A lone phenylalanine, set on a helix beside a strand, is the most distinctive residue at this site on the target, a shikimate kinase from Chloroflexota.

Target sequence: MEKPVTHVPYHNLILTGYMGLGRTAVGRIIAARLGVECLDLDTEIQLREKISPEEVRKVYGEGRLRGLEDELCREFSLRRSTVIIVGGQTLLETGNRERLLNSGFLLVLTCALNEILRRLHASQGARFHDPKARAAVLYQVRRERQIHQLPDLSTLDTTQLSVEEVAAASIQFWYDRETVNWKLDNIPSEG

Starting minibinder, 65 residues: MAKARLEADVKMPDGSTSRLSAYPLKTTETGKVFFAGKDIKTGKTHIFNAEKNPKLLKRFEKEVK

This is the structural model for those sequences.
């Protein structure tokens, strides 16, 4: 068996979760620091369809969106040494999740709700005080947090961390996982 | 892994408390210390800022050489 690349992990890093703002920025920083690619599923949908995933759902329906997600998860799962950003709802579908997890390591970015609201308030200003807009954000947070019920998760608490600090911790997680995976020699599971 | 580990109760993202076998993962350039902790019962890994468990950080500083 050939050794993995000495300064870049071989398997993918799959980032998901909800931290308000900055998830894509975190992935791009990681990729830039290691000289690897960063692929964002929602961005790829918009590139191919010319409209956002939300508009795909509105115009063409949930089934069309789920089909695009399935197609892209199949494509992304063939990559190696790549940062993959994917939403929690995509990973709730077992097929998508299993394909991506066969390609790499999942890291769930978490954040305290009050910090999410603080980050969104800072970026959106006075419009965030609208009760309707605020309720929509809370609903989205609850939807994205459904993945916390999945087994065998690795989580990173991003509360009060900068995107640079989150990226640094994520890189260390990625190397630690790759090192452990490389050194495991079919050690039997202990009950 | 050869790193020293300490068991501690840590509050999880869902509000529950889990018993983790934790070790320092990284210290950032700003001086923040991240711990990685493996849940003893489930095997799940949780990475968190040491500020969230200052007792654990203090214990670790005393017991690690």

Every structure and effect on binding here comes from computational prediction, and none is measured. All mutations are in the binder, and each mutant is made from and compared with the current lead, initially the starting design.

Problem. What does p.Lys26Leu, in the binder's fourth strand, do?

Solution. Predicted affinity falls, and the starting design stays. A hydrophobic side chain replaces a positive one, but neither design is placed reliably on the target, so contacts cannot explain the loss.

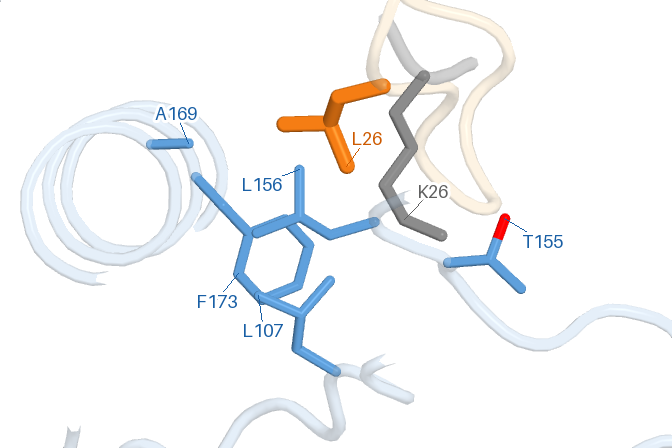
The p.Lys26Leu site, with the old binder overlaid on the new pose, shows the old side chain in gray, the new in orange, and target residues including Leu156 and Phe173 in blue. Only one of the repeated predictions is pictured each time, with dashes for its possible hydrogen bonds; only those that persist from model to model count as bonds in the text.

Problem. How does p.Pro24Lys/p.Lys52Asn, altering the fourth strand and a loop, fare?

Solution. It brings a predicted gain and becomes the current lead. The binder now has a defined pose, in which its Asn52 hydrogen-bonds to target Asp157 while its Lys24 makes no lasting contact. The amide may help, as may removing a proline from a strand, but their effects cannot be separated.

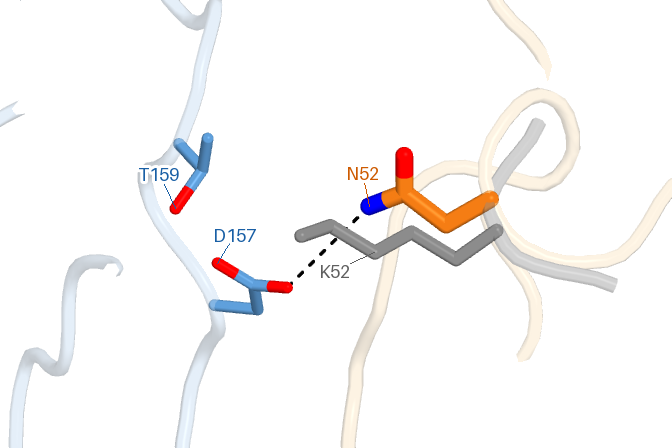
The p.Lys52Asn site is shown with target Asp157 and Thr159.

Problem. What follows from p.Phe34Glu in the fifth strand?

Solution. Predicted affinity falls sharply, so phenylalanine stays. Its ring rests against target Leu161, whereas the mutant has no dependable pose. A carboxylate is probably too costly to bury against this hydrophobic surface.

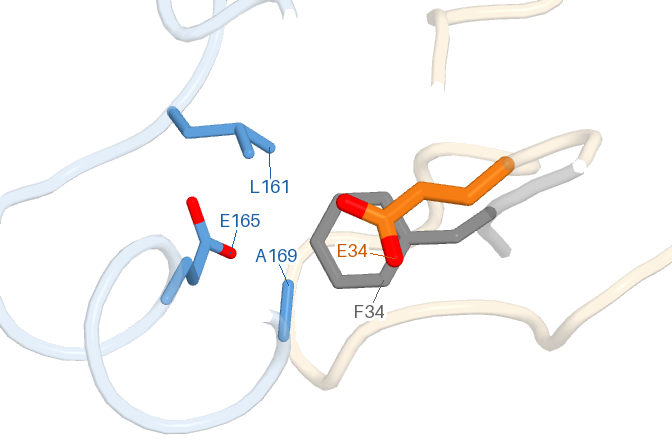
Target Leu161, Glu165 and Ala169 are drawn around p.Phe34Glu.

Problem. How does the loop mutation p.Pro13Gln compare?

Solution. Predicted affinity is about level, and the mutation is not kept. Proline lies against target Thr110; glutamine hydrogen-bonds to Thr110 and Asp157 and packs against the latter. However, the pose shifts and binder Lys32 loses its hydrogen bond to the target's Gln160 backbone, perhaps cancelling the benefit.

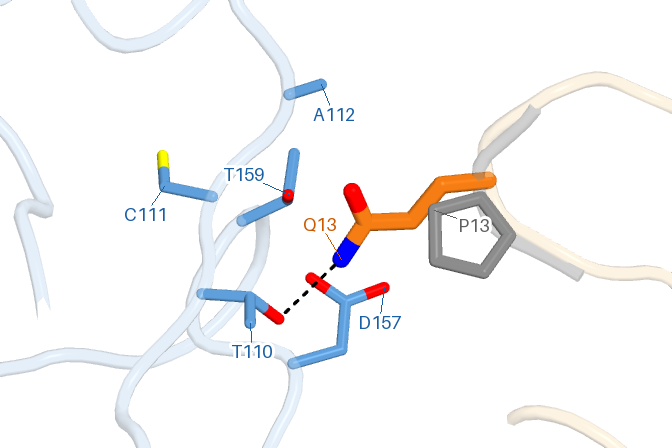
With the old binder overlaid on the new pose, p.Pro13Gln appears beside target Thr110 and Asp157.

Problem. What is the effect of p.His46Thr in the sixth strand?

Solution. The predicted loss is large, and histidine is retained. Binder His46 hydrogen-bonds to Thr155 on the target's strand, and with threonine the binder's placement becomes uncertain. Threonine can also form hydrogen bonds, but it may be too short to reach this partner.

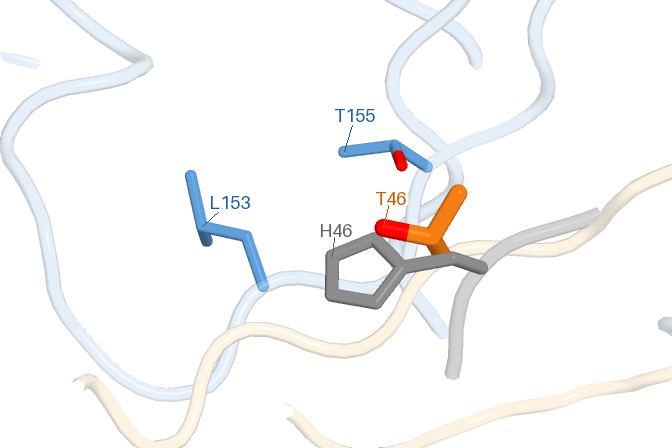
The p.His46Thr site appears with target Leu153 and Thr155.

Problem. What happens one position earlier, with p.Thr45Trp?

Solution. This is predicted to weaken binding greatly and is discarded. Binder Thr45 pairs backbone to backbone with target Thr155, has a backbone hydrogen bond to Ser154, and touches Phe173. The mutant finds no settled pose, plausibly because the bulky indole keeps the strands apart.

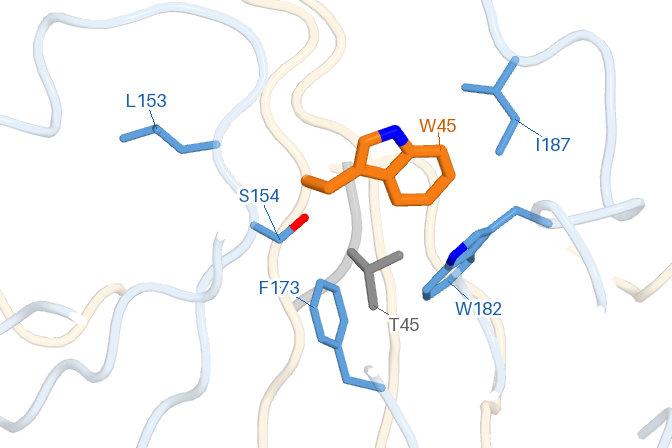
Target Leu153, Ser154 and Phe173 are among the residues around p.Thr45Trp.

Problem. How does p.Tyr23Phe/p.Lys26Glu, with both changes in the fourth strand, perform?

Solution. Predicted affinity rises greatly, making this the current lead. Binder residue 23 loses its hydroxyl and its hydrogen bond to target Asp176. Where Lys26 had no lasting contact, Glu26 packs against and hydrogen-bonds to target Gln172, despite the nearby negative charge of Asp176.

The pose also shifts. Binder Pro13 gains contact with target Cys111 and Asp157, and binder Thr28 with target Ala168. Binder Lys44 leaves target Asp152, while binder Lys32 and Thr45 lose hydrogen bonds to target Gln160 and Ser154, respectively. The gain may reflect this overall reseating, and neither mutation can be credited alone.

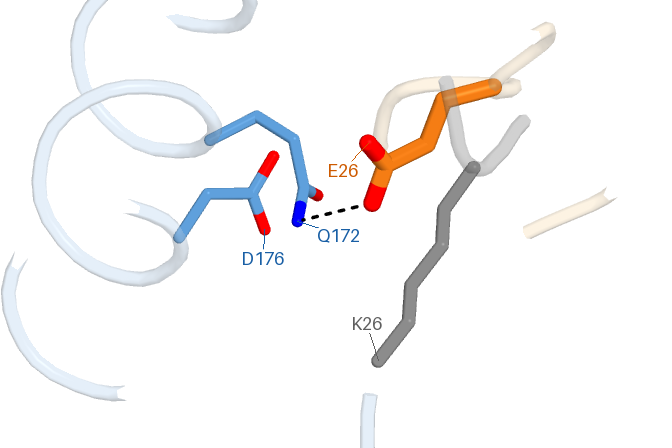
The p.Lys26Glu site is shown with target Gln172 and Asp176, the old binder overlaid on the new pose.

Problem. What does p.Ile47His do in the sixth strand?

Solution. It gives a predicted loss and is dropped. Like isoleucine, histidine pairs its backbone with target Thr155 and Asp157 and sits against Leu156 and Phe173. It even adds a hydrogen bond to the Thr155 backbone, although binder Thr45 loses its packing against target Ser154. A polar ring probably suits this hydrophobic patch less well, despite the added bond.

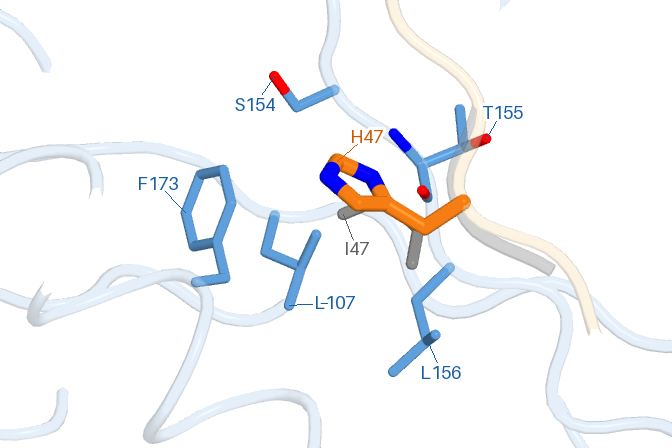
Target Thr155, Leu156 and Phe173 are drawn near p.Ile47His.

Problem. What comes of p.Thr28Pro/p.Thr45Asp, in the fourth and sixth strands?

Solution. Predicted affinity falls steeply, and both threonines stay. Binder Thr28 lies against target Ala168 and Ala169, while binder Thr45 pairs with the backbone of target Leu153 and Thr155. The mutant cannot be placed reliably. Proline lacks a backbone NH, and aspartate is charged and a poor strand former, so either could be responsible.

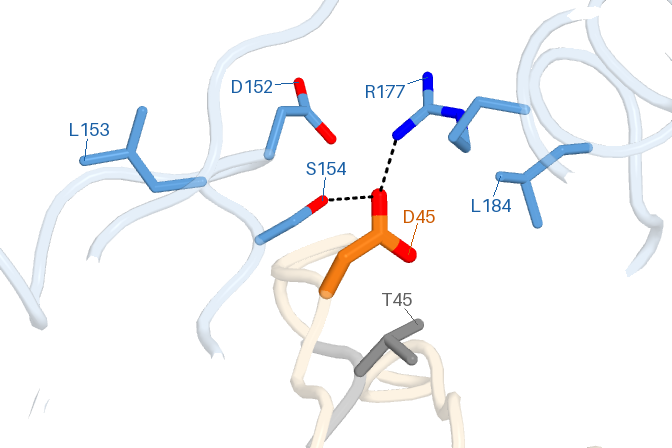
The p.Thr45Asp site is shown with target Asp152, Leu153 and Ser154.

Problem. How does p.Ile47Val, which shortens the side chain by one carbon, compare?

Solution. Binding is predicted to weaken, so isoleucine remains. Valine keeps the backbone pairing and the contact with target Leu156 but no longer reaches Phe173. Binder Thr45 also loses contacts with target Leu153 and Ser154, while binder Lys44 and His46 gain packing against target Asp152 and Thr155, respectively. Together with the histidine mutant, this suggests that position 47 needs both reach and hydrophobicity.

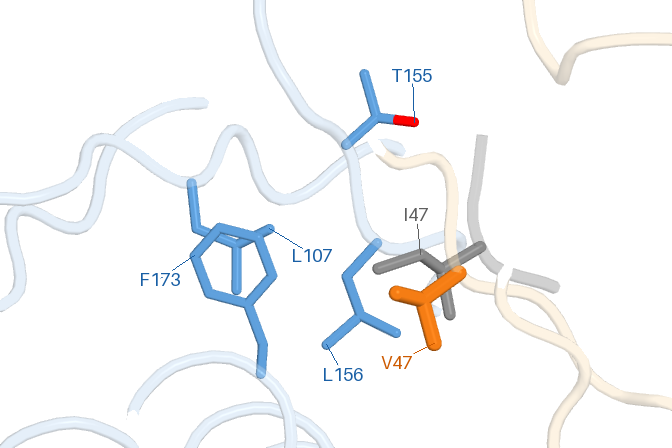
Target Leu107, Thr155, Leu156 and Phe173 surround p.Ile47Val.

Problem. What is the effect of p.Lys44His, also in the sixth strand?

Solution. It is predicted to strengthen binding and becomes the current lead. Lysine hydrogen-bonds to the backbone of target His148 and touches Leu153. Histidine instead bonds to the target's Leu150 backbone and nestles against His148, Pro151, Asp152 and Leu153. The compact ring seems to fit this loop better, although binder Thr45 loses its packing against target Ser154.

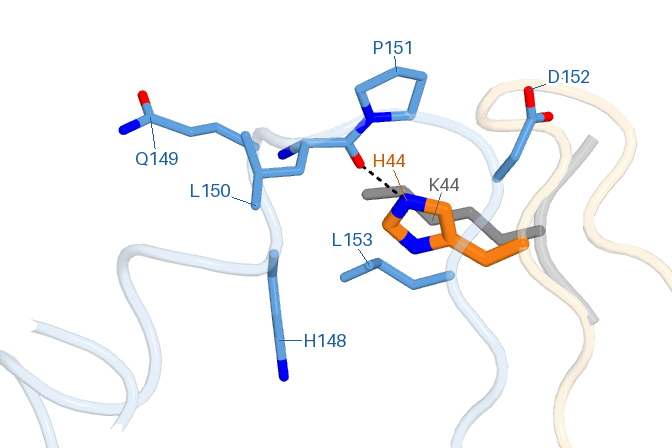
The p.Lys44His site appears with the target stretch from His148 to Leu153.

Problem. What follows from p.Ala22Gly, in a loop?

Solution. Predicted affinity hardly moves, and alanine stays. Neither residue makes lasting contact with the target, so removing the methyl group presumably costs the interface little.

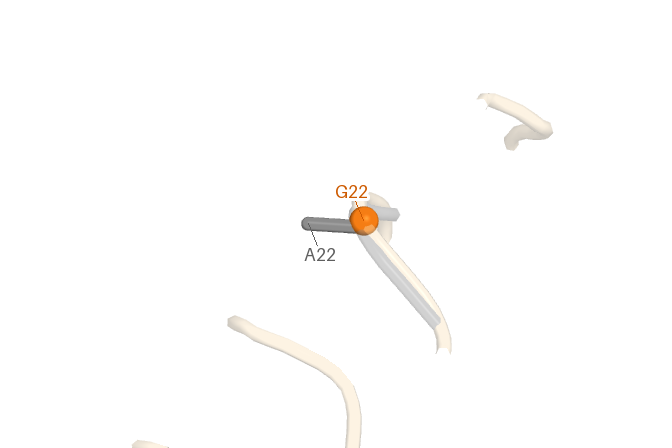
The p.Ala22Gly site has no target residue near enough to draw.

Problem. How does p.Asp14Asn/p.Thr30Tyr, changing two loop positions, fare?

Solution. The result is a predicted loss, and neither mutation is kept. Binder residue 14 only grazes target Arg145 in either form. At binder position 30, threonine rests against target Glu165, whereas tyrosine meets Arg33 and Ala168. Binder Pro13 gains contact with target Ala112 and binder Asn52 hydrogen-bonds to target Gln160, but binder Glu26 stops packing against target Gln172. That loss may matter, though the contacts give no clear explanation.

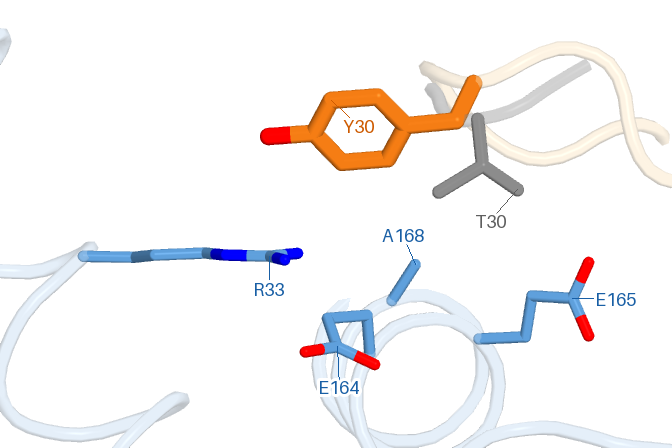
Target Arg33, Glu164, Glu165 and Ala168 are drawn around p.Thr30Tyr.

Problem. What does the loop mutation p.Pro13Ala do?

Solution. Predicted affinity is essentially unchanged, and proline stays. Alanine preserves the packing against target Thr110 and Cys111 but gives up Asp157, suggesting that this last contact contributes little.

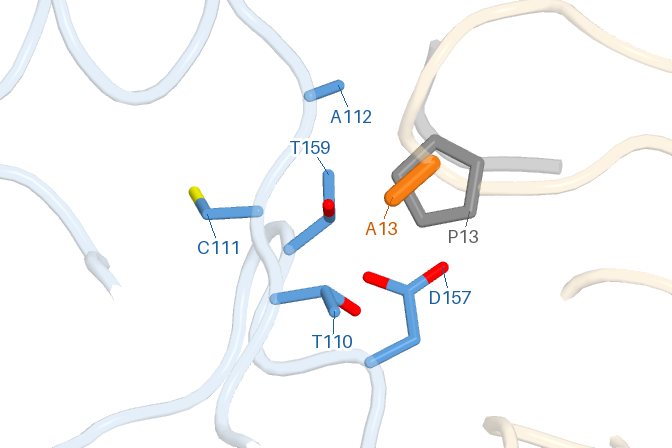
The p.Pro13Ala site is shown with target Thr110, Cys111 and Asp157.

Problem. What happens when p.Glu29Gln removes a charge from a loop?

Solution. Predicted affinity holds about steady, and the current lead is retained. Glutamate forms a salt bridge with target Arg33, while glutamine merely brushes Arg33 and Ala168. Binder Thr45 regains its packing against target Ser154. Either that compensates, or the bridge is worth little, as is common when water competes for the charges.

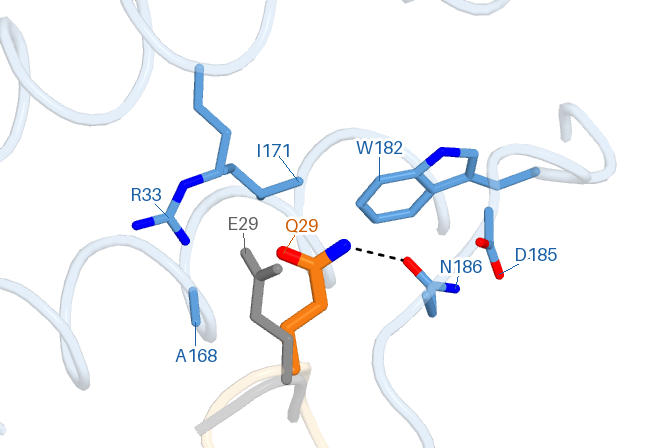
Target Arg33, Ala168 and Ile171 are among the residues near p.Glu29Gln.

The best design overall carries p.Tyr23Phe/p.Pro24Lys/p.Lys26Glu/p.Lys44His/p.Lys52Asn, with a large predicted gain over the start and a confidently modelled interface.

Final sequence: MAKARLEADVKMPDGSTSRLSAFKLETTETGKVFFAGKDIKTGHTHIFNAENNPKLLKRFEKEVK

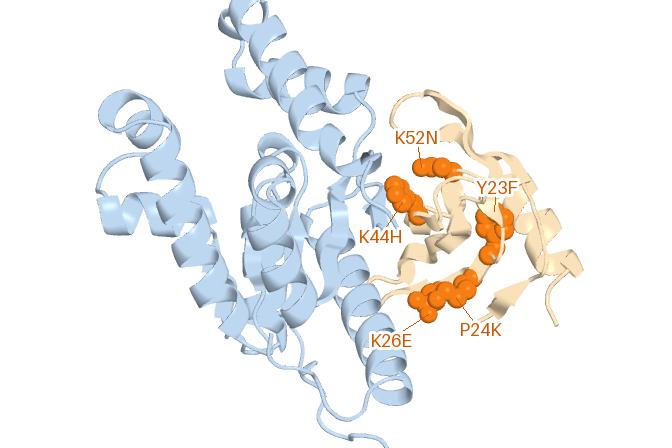
The final complex shows the target in pale blue and the binder in pale orange, with side chains that differ from the start as orange spheres.

The predictions favor a binder strand that pairs, through positions 45 and 47, with the backbone of target Leu153, Thr155 and Asp157. Along that strand they prefer histidine at 44 against the target's loop, a compact threonine at 45, histidine at 46 to reach target Thr155, and isoleucine at 47 against target Leu156 and Phe173. Binder Phe34 extends the hydrophobic contact across target Leu156, Leu161 and Ala169.

Along the target's helix, the favored design sets binder Glu26 against Gln172, Thr28 against Ala168 and Ala169, and Thr30 and Lys32 against Glu165, though their separate contributions are unresolved. Binder positions 13, 22 and 29 tolerate the substitutions tried. The predictions disfavor a negative charge at 34, great bulk at 45, a shorter side chain at 46, a smaller or polar one at 47, and proline at 28 combined with aspartate at 45.